Notes on a nanobody against a bacterial DNA repair protein

Target, methylated-DNA–protein-cysteine methyltransferase from Bacteroidota: MIKTTKIETPLGEMTAAAAADGICLLEFSEGRVLTSDYEELAKLLNTTVKRGSNKHLRTLRKQLKEYFKGKRKEFSLLLVTPGTEFQKEAWNVLMKIPYGSTISYLEQAEAMKNPEAVRAVAQANSSNRIGIVIPCHRVIGSDGSLVGYGGGLKRKKWLIDHEKKYSGKAVDLDLF
Starting nanobody: EVQLVESGGGLVQAGGSLRLSCVASGIIISGIRLAWYRQPPGNERDWVATIRGSKTSYADSVKGRFTVSRDNAKNTLYLQMNSLEPEDTATYYCWDFRTMIWGQGTLVTVSS

Computed backbone of the complex, before any changes:
């Protein structure tokens, strides 16, 4: 059974979900429960969805509070990430990007040993269901442009700047 | 196979200096973006410095004391650390943004 809850953050409300084995959803709310994400997850994990909490969600709530306070740079959470092998590989590379750093979509594709696949990598990043924890906000265009983010570009910039601030980097216009 | 090997760490008194080396094999480091990170005992890994071409940047805590450089002929990244303080005690790692590989690190201990 997937449990769902809402978590308040300085960037607004997020919707979180966890299966028995780990966190499977964390995304910014649009003011409504995202029914299609729940239905997709229930189908992929062959289970049902219900409002509530569990140990995974309580741990996530604590670690997110620490993250937004600048006191946590790495998450220690069990994750459930159903997807294609290409998507899973792309998300695994995201998790290797150090806190306070960014890479380009080309650099991500190169880390996957598939430099031809830049557009496919961007599409895989847009399919990331576990925002912040799987840090797709740390990937930007080669020219320094933010390109896209499921929570919006203002939130993407905020997250990048937040991490730079707490990693001791000077805040400047050069994102590389 | 790509490898990054850090060396040059050791025990040093406050106010002293050390130069760390990161020797790369399996990649050519000329022109690529490389960084130094450090992990203080019991803490998370922190960014120290980045070099890309001739451009360098530094964490506020080390600015003016540390200098990152590279020797393309030796395929080696350096970190010159001057005016060391006890809070500089950490394991220092080099990092390559394209290969996503860390070395094993080199320990620096700064005694008061």
């Amino acid at each position: 059974m997937i449990k769902t809850t809402k978590i308040e953050t300085p960037l607004g409300e997020m919707t979180a979900a966890a299966a028995a084995d780990g966190i499977c959803l964390l995304e910014f709310s649009e003011g409504r429960v995202l029914t299609s994400d729940y239905e997709e997850l229930a189908k992929l994990l062959n289970t049902t969805v219900k409002r509530g909490s569990n140990k995974h969600l309580r741990t996530l709530r604590k670690q997110l509070k620490e993250y937004f306070k600048g006191k946590r740079k790495e998450f220690s959470l069990l994750l459930v990430t159903p997807g294609t092998e290409f998507q899973k590989e792309a998300w695994n590379v995201l998790m290797k990007i150090p806190y306070g750093s960014t890479i380009s979509y080309l650099e991500q594709a190169e880390a996957m040993k598939n430099p031809e696949a830049v557009r496919a990598v961007a599409q895989a990043n847009s399919s990331n269901r576990i925002g912040i924890v799987i840090p797709c906000h740390r990937v930007i265009g080669s020219d320094g442009s933010l390109v896209g983010y499921g929570g919006g570009l203002k939130r993407k910039k905020w997250l990048i700047d937040h991490e730079k601030k707490y990693s001791g980097k000077a805040v400047d216009l050069d994102l590389f | 196979e790509v490898q990054l090997v850090e060396s040059g760490g050791g025990l040093v008194q406050a106010g002293g200096s050390l130069r760390l080396s990161c020797v790369a094999s399996g990649i050519i480091i000329s022109g690529i973006r490389l960084a130094w990170y450090r992990q203080p005992p019991g803490n998370e890994r922190d960014w120290v410095a980045t070099i890309r071409g001739s451009k360098t940047s530094y964490a506020d805590s080390v600015k003016g004391r540390f200098t990152v450089s590279r020797d393309n002929a030796k395929n080696t990244l350096y970190l010159q650390m001057n005016s060391l303080e006890p809070e500089d005690t950490a394991t220092y790692y080099c990092w390559d943004f394209r290969t996503m590989i860390w070395g094993q690190g080199t320990l620096v201990t700064v005694s008061s």

The target belongs to a family that repairs alkylated DNA, and the sequence shown may be only one domain of it. Structures and effects on binding alike were computed, using a structure prediction model and its scoring of the interface; nothing was measured. Residues are numbered sequentially along each chain as shown, so nanobody positions may differ from standard antibody schemes.

The site combined several surfaces of the target. One was the end of the chain, L173 to F176, with two acidic residues, D172 and D174, in or beside it. Another was the loop from I97 to I103, flanked by helix residues V93, K96, E107 and A111. The charged stretch K71 to E74 and the loop around G168 completed it. The starting nanobody had no confidently predicted placement here, so its own contacts could not be read. Each mutant below was built on the running best and compared with it.

The first mutant carried R98K, in CDR3. Predicted affinity increased, and K98 entered the running best. With no reliable starting pose, there were no old contacts to compare. In the new model K98 made only a slight contact with the target's A111, near the acidic residues E107 and E110. A positive charge should suit that neighborhood, but arginine carries one too, so the contacts do not explain why lysine was preferred.

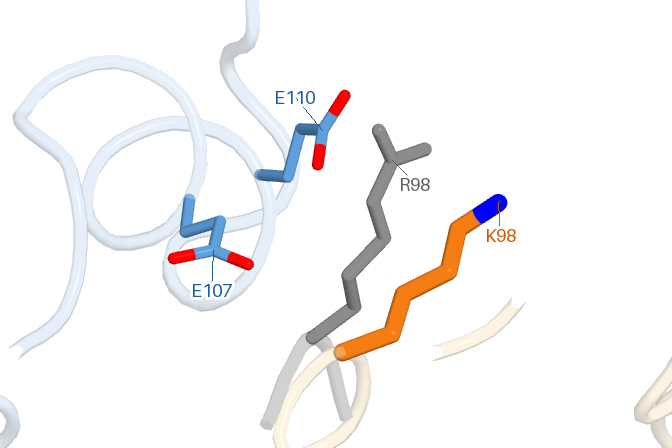
Close-up of R98K, with the old side chain in gray, the new one in orange and target residues E107 and E110 in blue. Throughout, dashed lines are the polar contacts of just the one model drawn; the text counts only contacts that most of the models share.

The next mutant carried F97W, the neighboring CDR3 position. The substitution was predicted to be damaging, and F97 was kept. In the running best, F97 lay against S101 in the target's 97–103 loop. With tryptophan there, the model no longer placed the nanobody with confidence, so no replacement contact could be read. Tryptophan is also aromatic but larger, and a likely reason is that the space beside this loop suits the smaller ring.

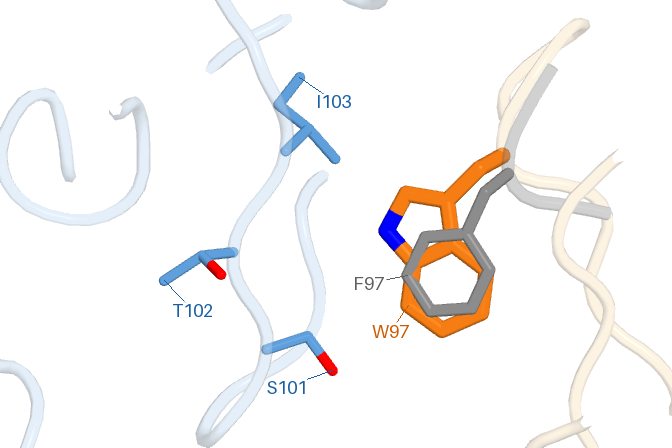
Close-up of F97W, showing target residues S101, T102 and I103.

I29S/M100G paired a CDR1 substitution with one in CDR3. Predicted affinity fell sharply, and neither change was kept. I29 had made no lasting contact with the target, whereas M100 had been buried against V93, K96, I97 and A111. The double mutant lost its confident placement. Glycine has no side chain to fill that largely greasy pocket, which may account for much of the loss, although the two substitutions were not separated.

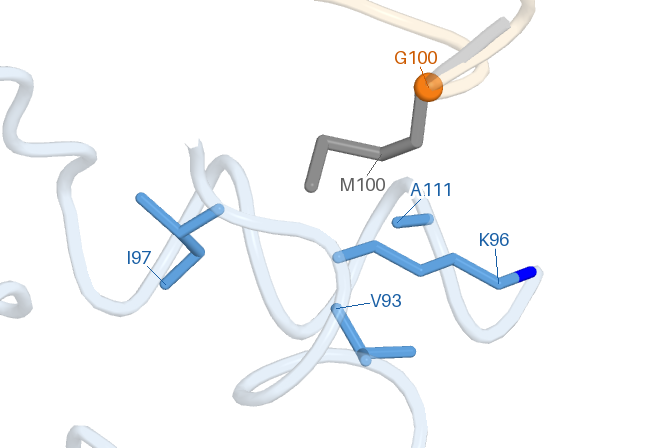
Close-up of M100G, with the variant laid onto the earlier design's pose and target residues V93, K96, I97 and A111 shown.

K55L changed a CDR2 residue facing the end of the target chain. It was predicted to be advantageous, and L55 joined the running best. K55 had only grazed the target's D174; L55 instead rested on F176. Nearby, the nanobody's R52 also gained contact with F176, and its side chain gained a hydrogen bond to the backbone of L175. An oily side chain is a natural partner for phenylalanine, which probably helped here.

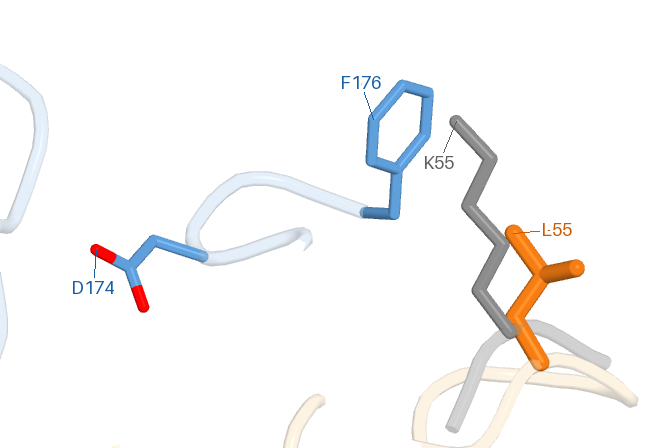
Close-up of K55L, showing target residues D174 and F176.

R52W replaced that neighboring CDR2 arginine. Predicted affinity decreased, so R52 stayed. Its side chain had been hydrogen-bonded to the backbone of L175 and F176 while also lying against F176. W52 still covered L175 and F176, but the hydrogen bonds were gone. The inference is that greasy contact alone did not make up for the lost polar ones.

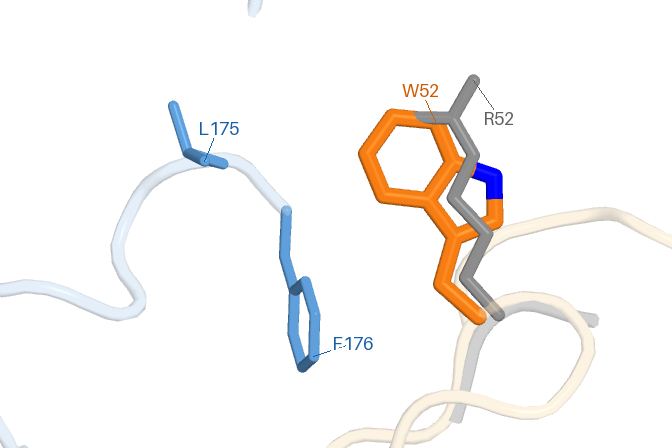
Close-up of R52W, showing target residues L175 and F176.

S57N, further along CDR2, came next. The mutant was predicted to bind less well than the running best, which kept S57. The serine side chain had been hydrogen-bonded to the target's D172. N57 settled into no lasting contact, and R52 lost its hydrogen bond to the backbone of L175. Asparagine is polar like serine, so its greater bulk may be what fitted poorly.

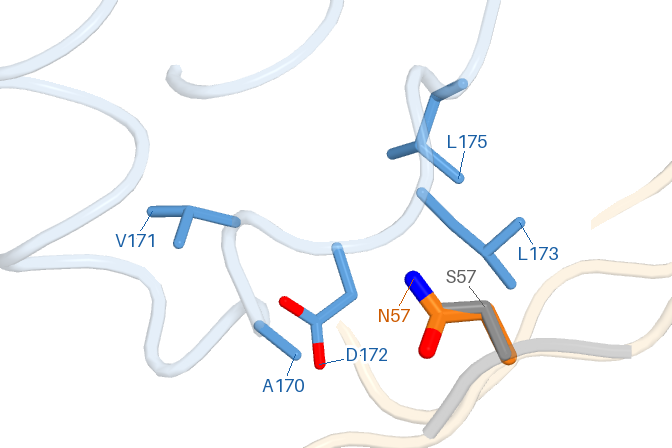
Close-up of S57N, showing target residues A170, V171, D172, L173 and L175.

R33F/S57G joined a CDR1 substitution to another at position 57. The pair was predicted to be severely damaging and was dropped. R33 had been doing several jobs at once: a salt bridge with the target's E107, side-chain hydrogen bonds to the backbone of T102 and D174, and contact with D174 and L175. S57 had its hydrogen bond to D172. The mutant had no confident placement. Phenylalanine cannot carry the charge that paired with E107, a plausible contributor, but the glycine may have mattered too.

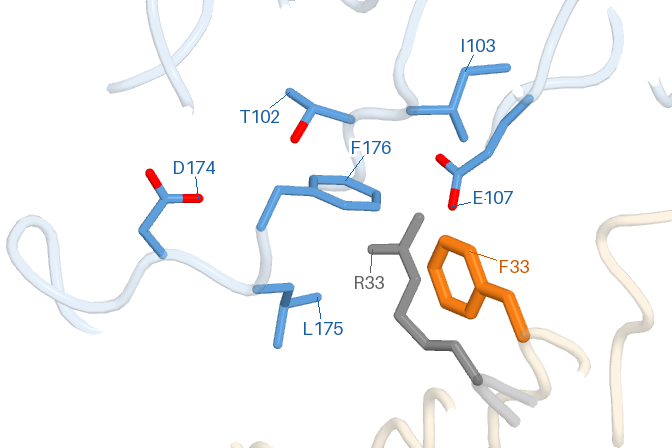
Close-up of R33F, showing target residues T102, I103, E107, D174, L175 and F176.

S30D/S57A again combined CDR1 and CDR2. Predicted affinity increased, and both substitutions were carried forward. Position 30 had no lasting target contact before or after, so the contacts show no role for D30. At position 57 the hydrogen bond to D172 disappeared, and A57 rested on F176 instead. R52 also lost its hydrogen bond to the backbone of L175. A small, nonpolar side chain may suit the phenylalanine better than serine did, though the gain belongs to the pair.

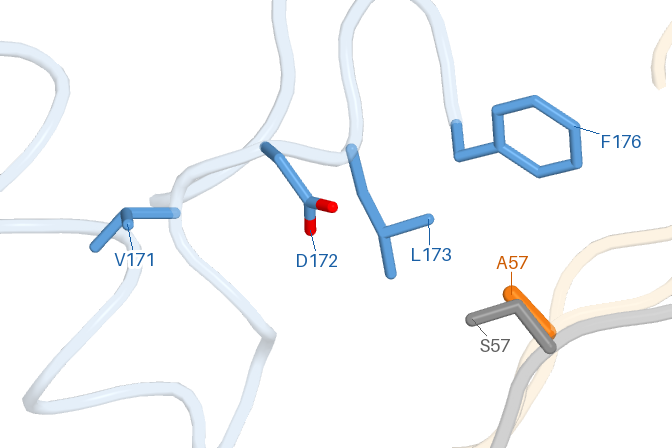
Close-up of S57A, showing target residues V171, D172, L173 and F176.

R52H/A59T placed two substitutions in CDR2. The mutant was predicted to be far weaker than the running best, and neither was kept. This was surprising on contacts alone. R52 had by then only a slight contact with L175, while H52 hydrogen-bonded to the backbone of L175 and lay against L175 and F176. A59 had lightly touched S167 and G168; T59 added hydrogen bonds from its side chain to their backbone. Around them, R33 and T50 shifted their contacts among D174, L175 and F176. Nothing in these contacts explains so large a loss.

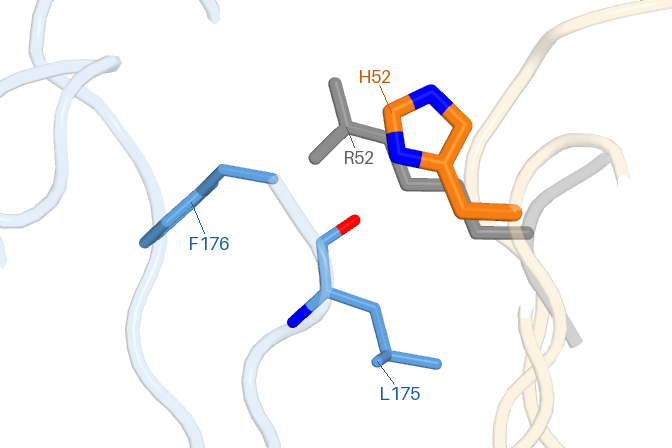
Close-up of R52H, showing target residues L175 and F176.

A59P tested the same CDR2 position alone. It was predicted to be tolerated, with essentially no change in affinity, and A59 was retained. The alanine had made slight contact with S167 and G168, while P59 sat more firmly against G168. The extra contact brought no predicted benefit, perhaps because this edge of the interface contributes little through the side chain at 59.

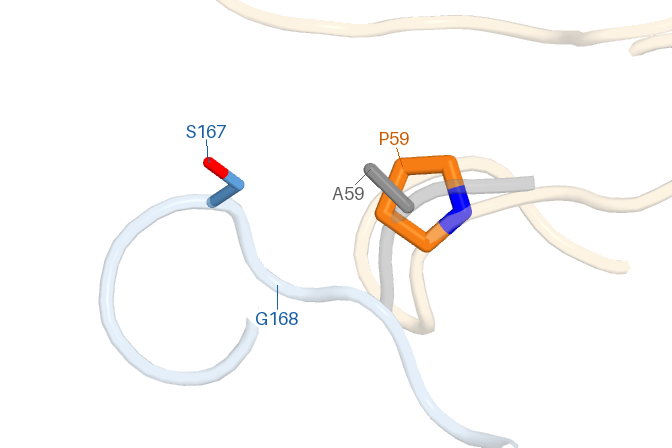
Close-up of A59P, showing target residues S167 and G168.

L55F/K98P changed one residue in CDR2 and one in CDR3. Predicted affinity dropped steeply, and the running best kept L55 and K98. L55 had rested on F176, and K98 had lightly touched E110 and A111. The double mutant lost its confident placement. Proline removes the lysine's positive charge beside an acidic patch and also stiffens the loop, either of which could hurt, but the share due to F55 could not be told from this pair.

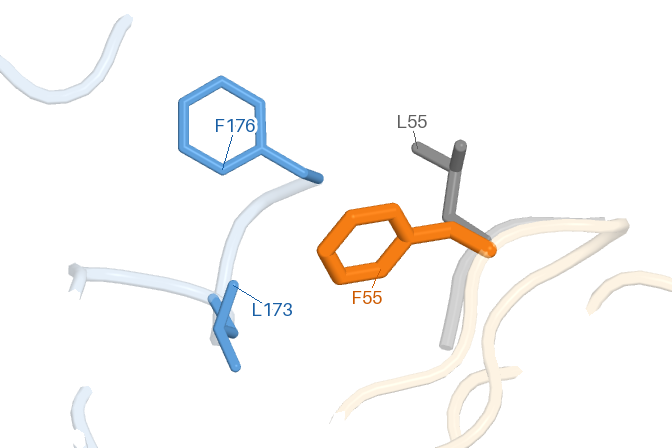
Close-up of L55F, showing target residues L173 and F176.

L55R/T99N touched the same two loops. The mutant was predicted to be far stronger than the running best, and both substitutions were carried forward. R55 kept the contact with F176 that leucine had made. N99 gained a slight contact with the target's K113, where T99 had none that lasted, and R52 regained its side-chain hydrogen bond to the backbone of L175. Arginine can lie against an aromatic ring while keeping its charge, which may suit F176 in this acidic stretch. How the gain divides between R55 and N99 is unknown.

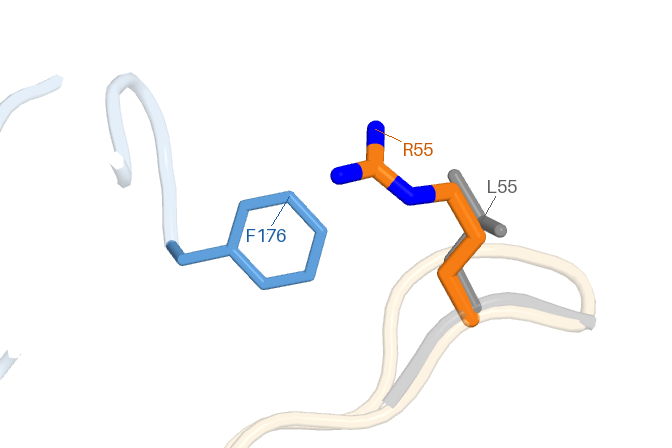
Close-up of L55R, showing target residue F176.

R55F then changed position 55 alone. Predicted affinity decreased, so R55 remained. The arginine had been in contact with F176, whereas F55 found no lasting contact with the target. An aromatic partner for F176 sounds reasonable on paper, but the stiffer ring may not reach it as well as arginine's long, flexible chain.

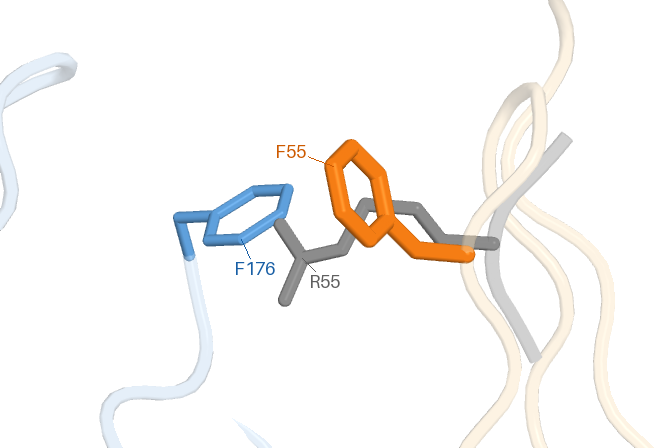
Close-up of R55F, showing target residue F176.

W95Q/K98D made two substitutions in CDR3. Together they were predicted to be strongly damaging, and W95 and K98 were kept. W95 had been wedged against K96 and P98 of the target, while K98 brushed A111. The mutant had no confident placement. An aspartate near E107 and E110 would be expected to meet like charge, and this may have contributed, but the loss of the tryptophan's broad surface came at the same time.

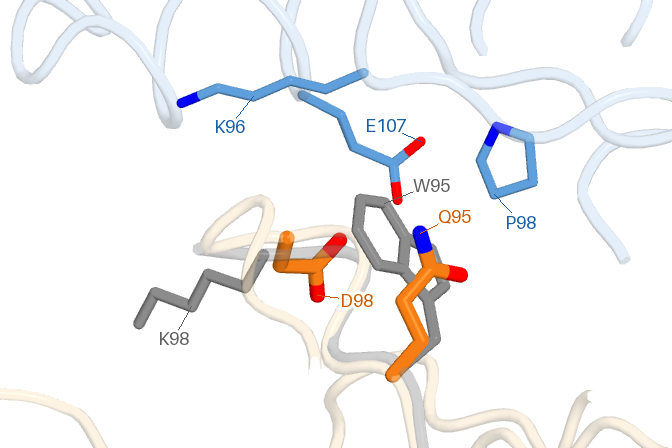
Close-up of W95Q/K98D, with the variant laid onto the earlier design's pose and target residues K96, P98 and E107 shown.

T50W/A57I enlarged two CDR2 side chains. Predicted affinity fell by a wide margin, and the running best was unchanged. W50 still contacted F176, as T50 had. A57 had rested on L173 and F176, but I57 only skimmed V171 and L173. Other contacts went as well: R33 with L175, R55 with F176, and D60 with G168. Crowding around the end of the target chain is a reasonable inference, without saying which of the two caused it.

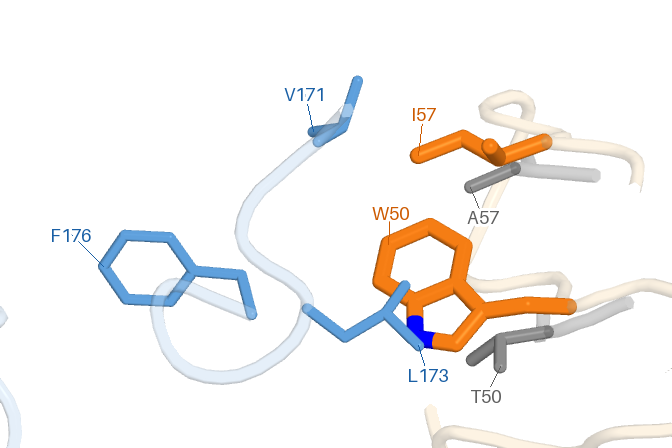
Close-up of T50W/A57I, showing target residues V171, L173 and F176.

R33S/A59T returned to CDR1 together with position 59. The mutant was predicted to bind far less well, and both original residues stayed. R33 had held its salt bridge with E107, side-chain hydrogen bonds to the backbone of T102 and L175, and contact with L175; A59 made only light contact with S167 and G168. Confident placement was lost. Serine is too short and uncharged to replace arginine's salt bridge, a likely factor, though T59 was present too.

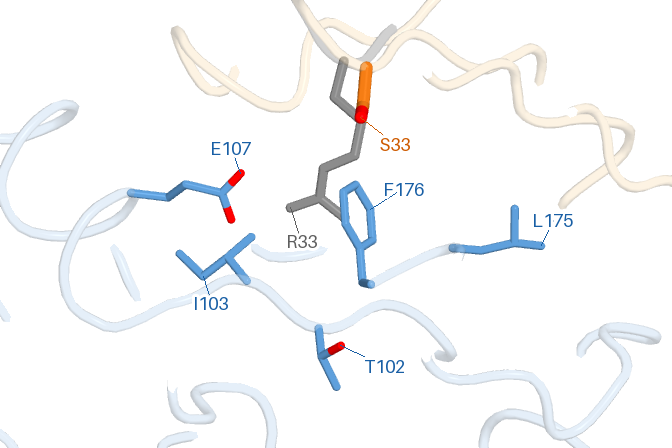
Close-up of R33S, showing target residues T102, I103, E107, L175 and F176.

R52K/F97W combined CDR2 and CDR3 changes. It was predicted to be highly damaging, and R52 and F97 were retained. R52 had its side-chain hydrogen bond to the backbone of L175 and its contact with F176, while F97 lay against S101 and I103. The mutant had no confident placement. Lysine keeps the charge but lacks arginine's flat, multiply hydrogen-bonding end group, which may matter at L175; the tryptophan, already unfavorable alone, clouds the comparison.

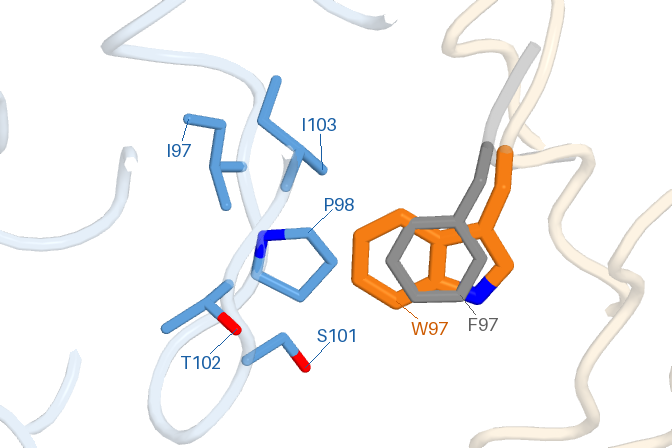
Close-up of F97W, showing target residues I97, P98, S101, T102 and I103.

The overall best was therefore the L55R/T99N mutant, which differs from the start by S30D, K55R, S57A, R98K and T99N. It was predicted to bind far better than the starting nanobody, with a confidently modelled interface.

Final nanobody: EVQLVESGGGLVQAGGSLRLSCVASGIIIDGIRLAWYRQPPGNERDWVATIRGSRTAYADSVKGRFTVSRDNAKNTLYLQMNSLEPEDTATYYCWDFKNMIWGQGTLVTVSS

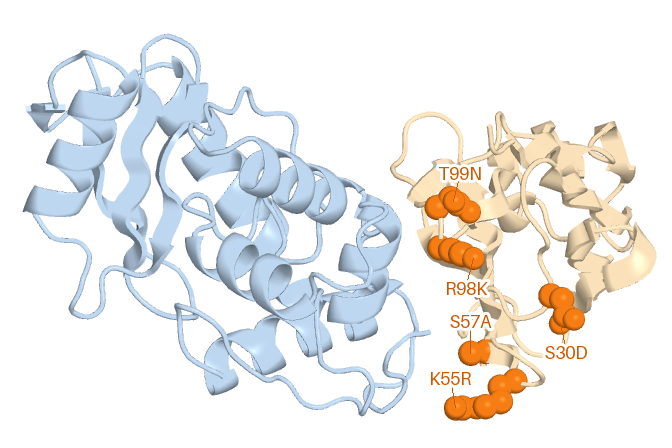
The whole final complex, with the target in pale blue, the nanobody in pale orange and the side chains that differ from the start as orange spheres.

For the end of the target chain, the predictions favor a CDR2 that combines arginine with small residues. R55 and R52 both meet F176, and R52 also bonds to the backbone of L175. At 55, arginine was predicted to be better than phenylalanine in a direct comparison, and leucine better than lysine. At 52, tryptophan was unfavorable alone; histidine and lysine failed only in company. Alanine at 57 fits against L173 and F176, while asparagine was unfavorable alone and isoleucine appeared in a poor pair. Threonine at 50 is best left small, with the same caution about pairing. Position 59 tolerated proline, so it seems a less demanding place.

In CDR1, R33 links E107 to the target's backbone, and both mutants lacking it were predicted to be much weaker, though each carried a second change. In CDR3, the predictions favor phenylalanine rather than tryptophan at 97, facing S101 and I103. They also favor keeping W95 against K96 and P98, M100 against K96 and I97, and a lysine at 98 near the acidic helix. Aspartate or proline at 98 is best avoided, although neither was tested alone.

Framework residues help as well: Y37 and W102 meet P98, D46 forms a salt bridge with K73, and D60 shares a backbone hydrogen bond with G168. None of these was varied, so their importance is inferred from contacts only. Overall, this target appears to want positive charge near its acidic residues, well-fitted aromatic and greasy side chains along the 97–103 loop, and little added bulk in CDR2 around F176.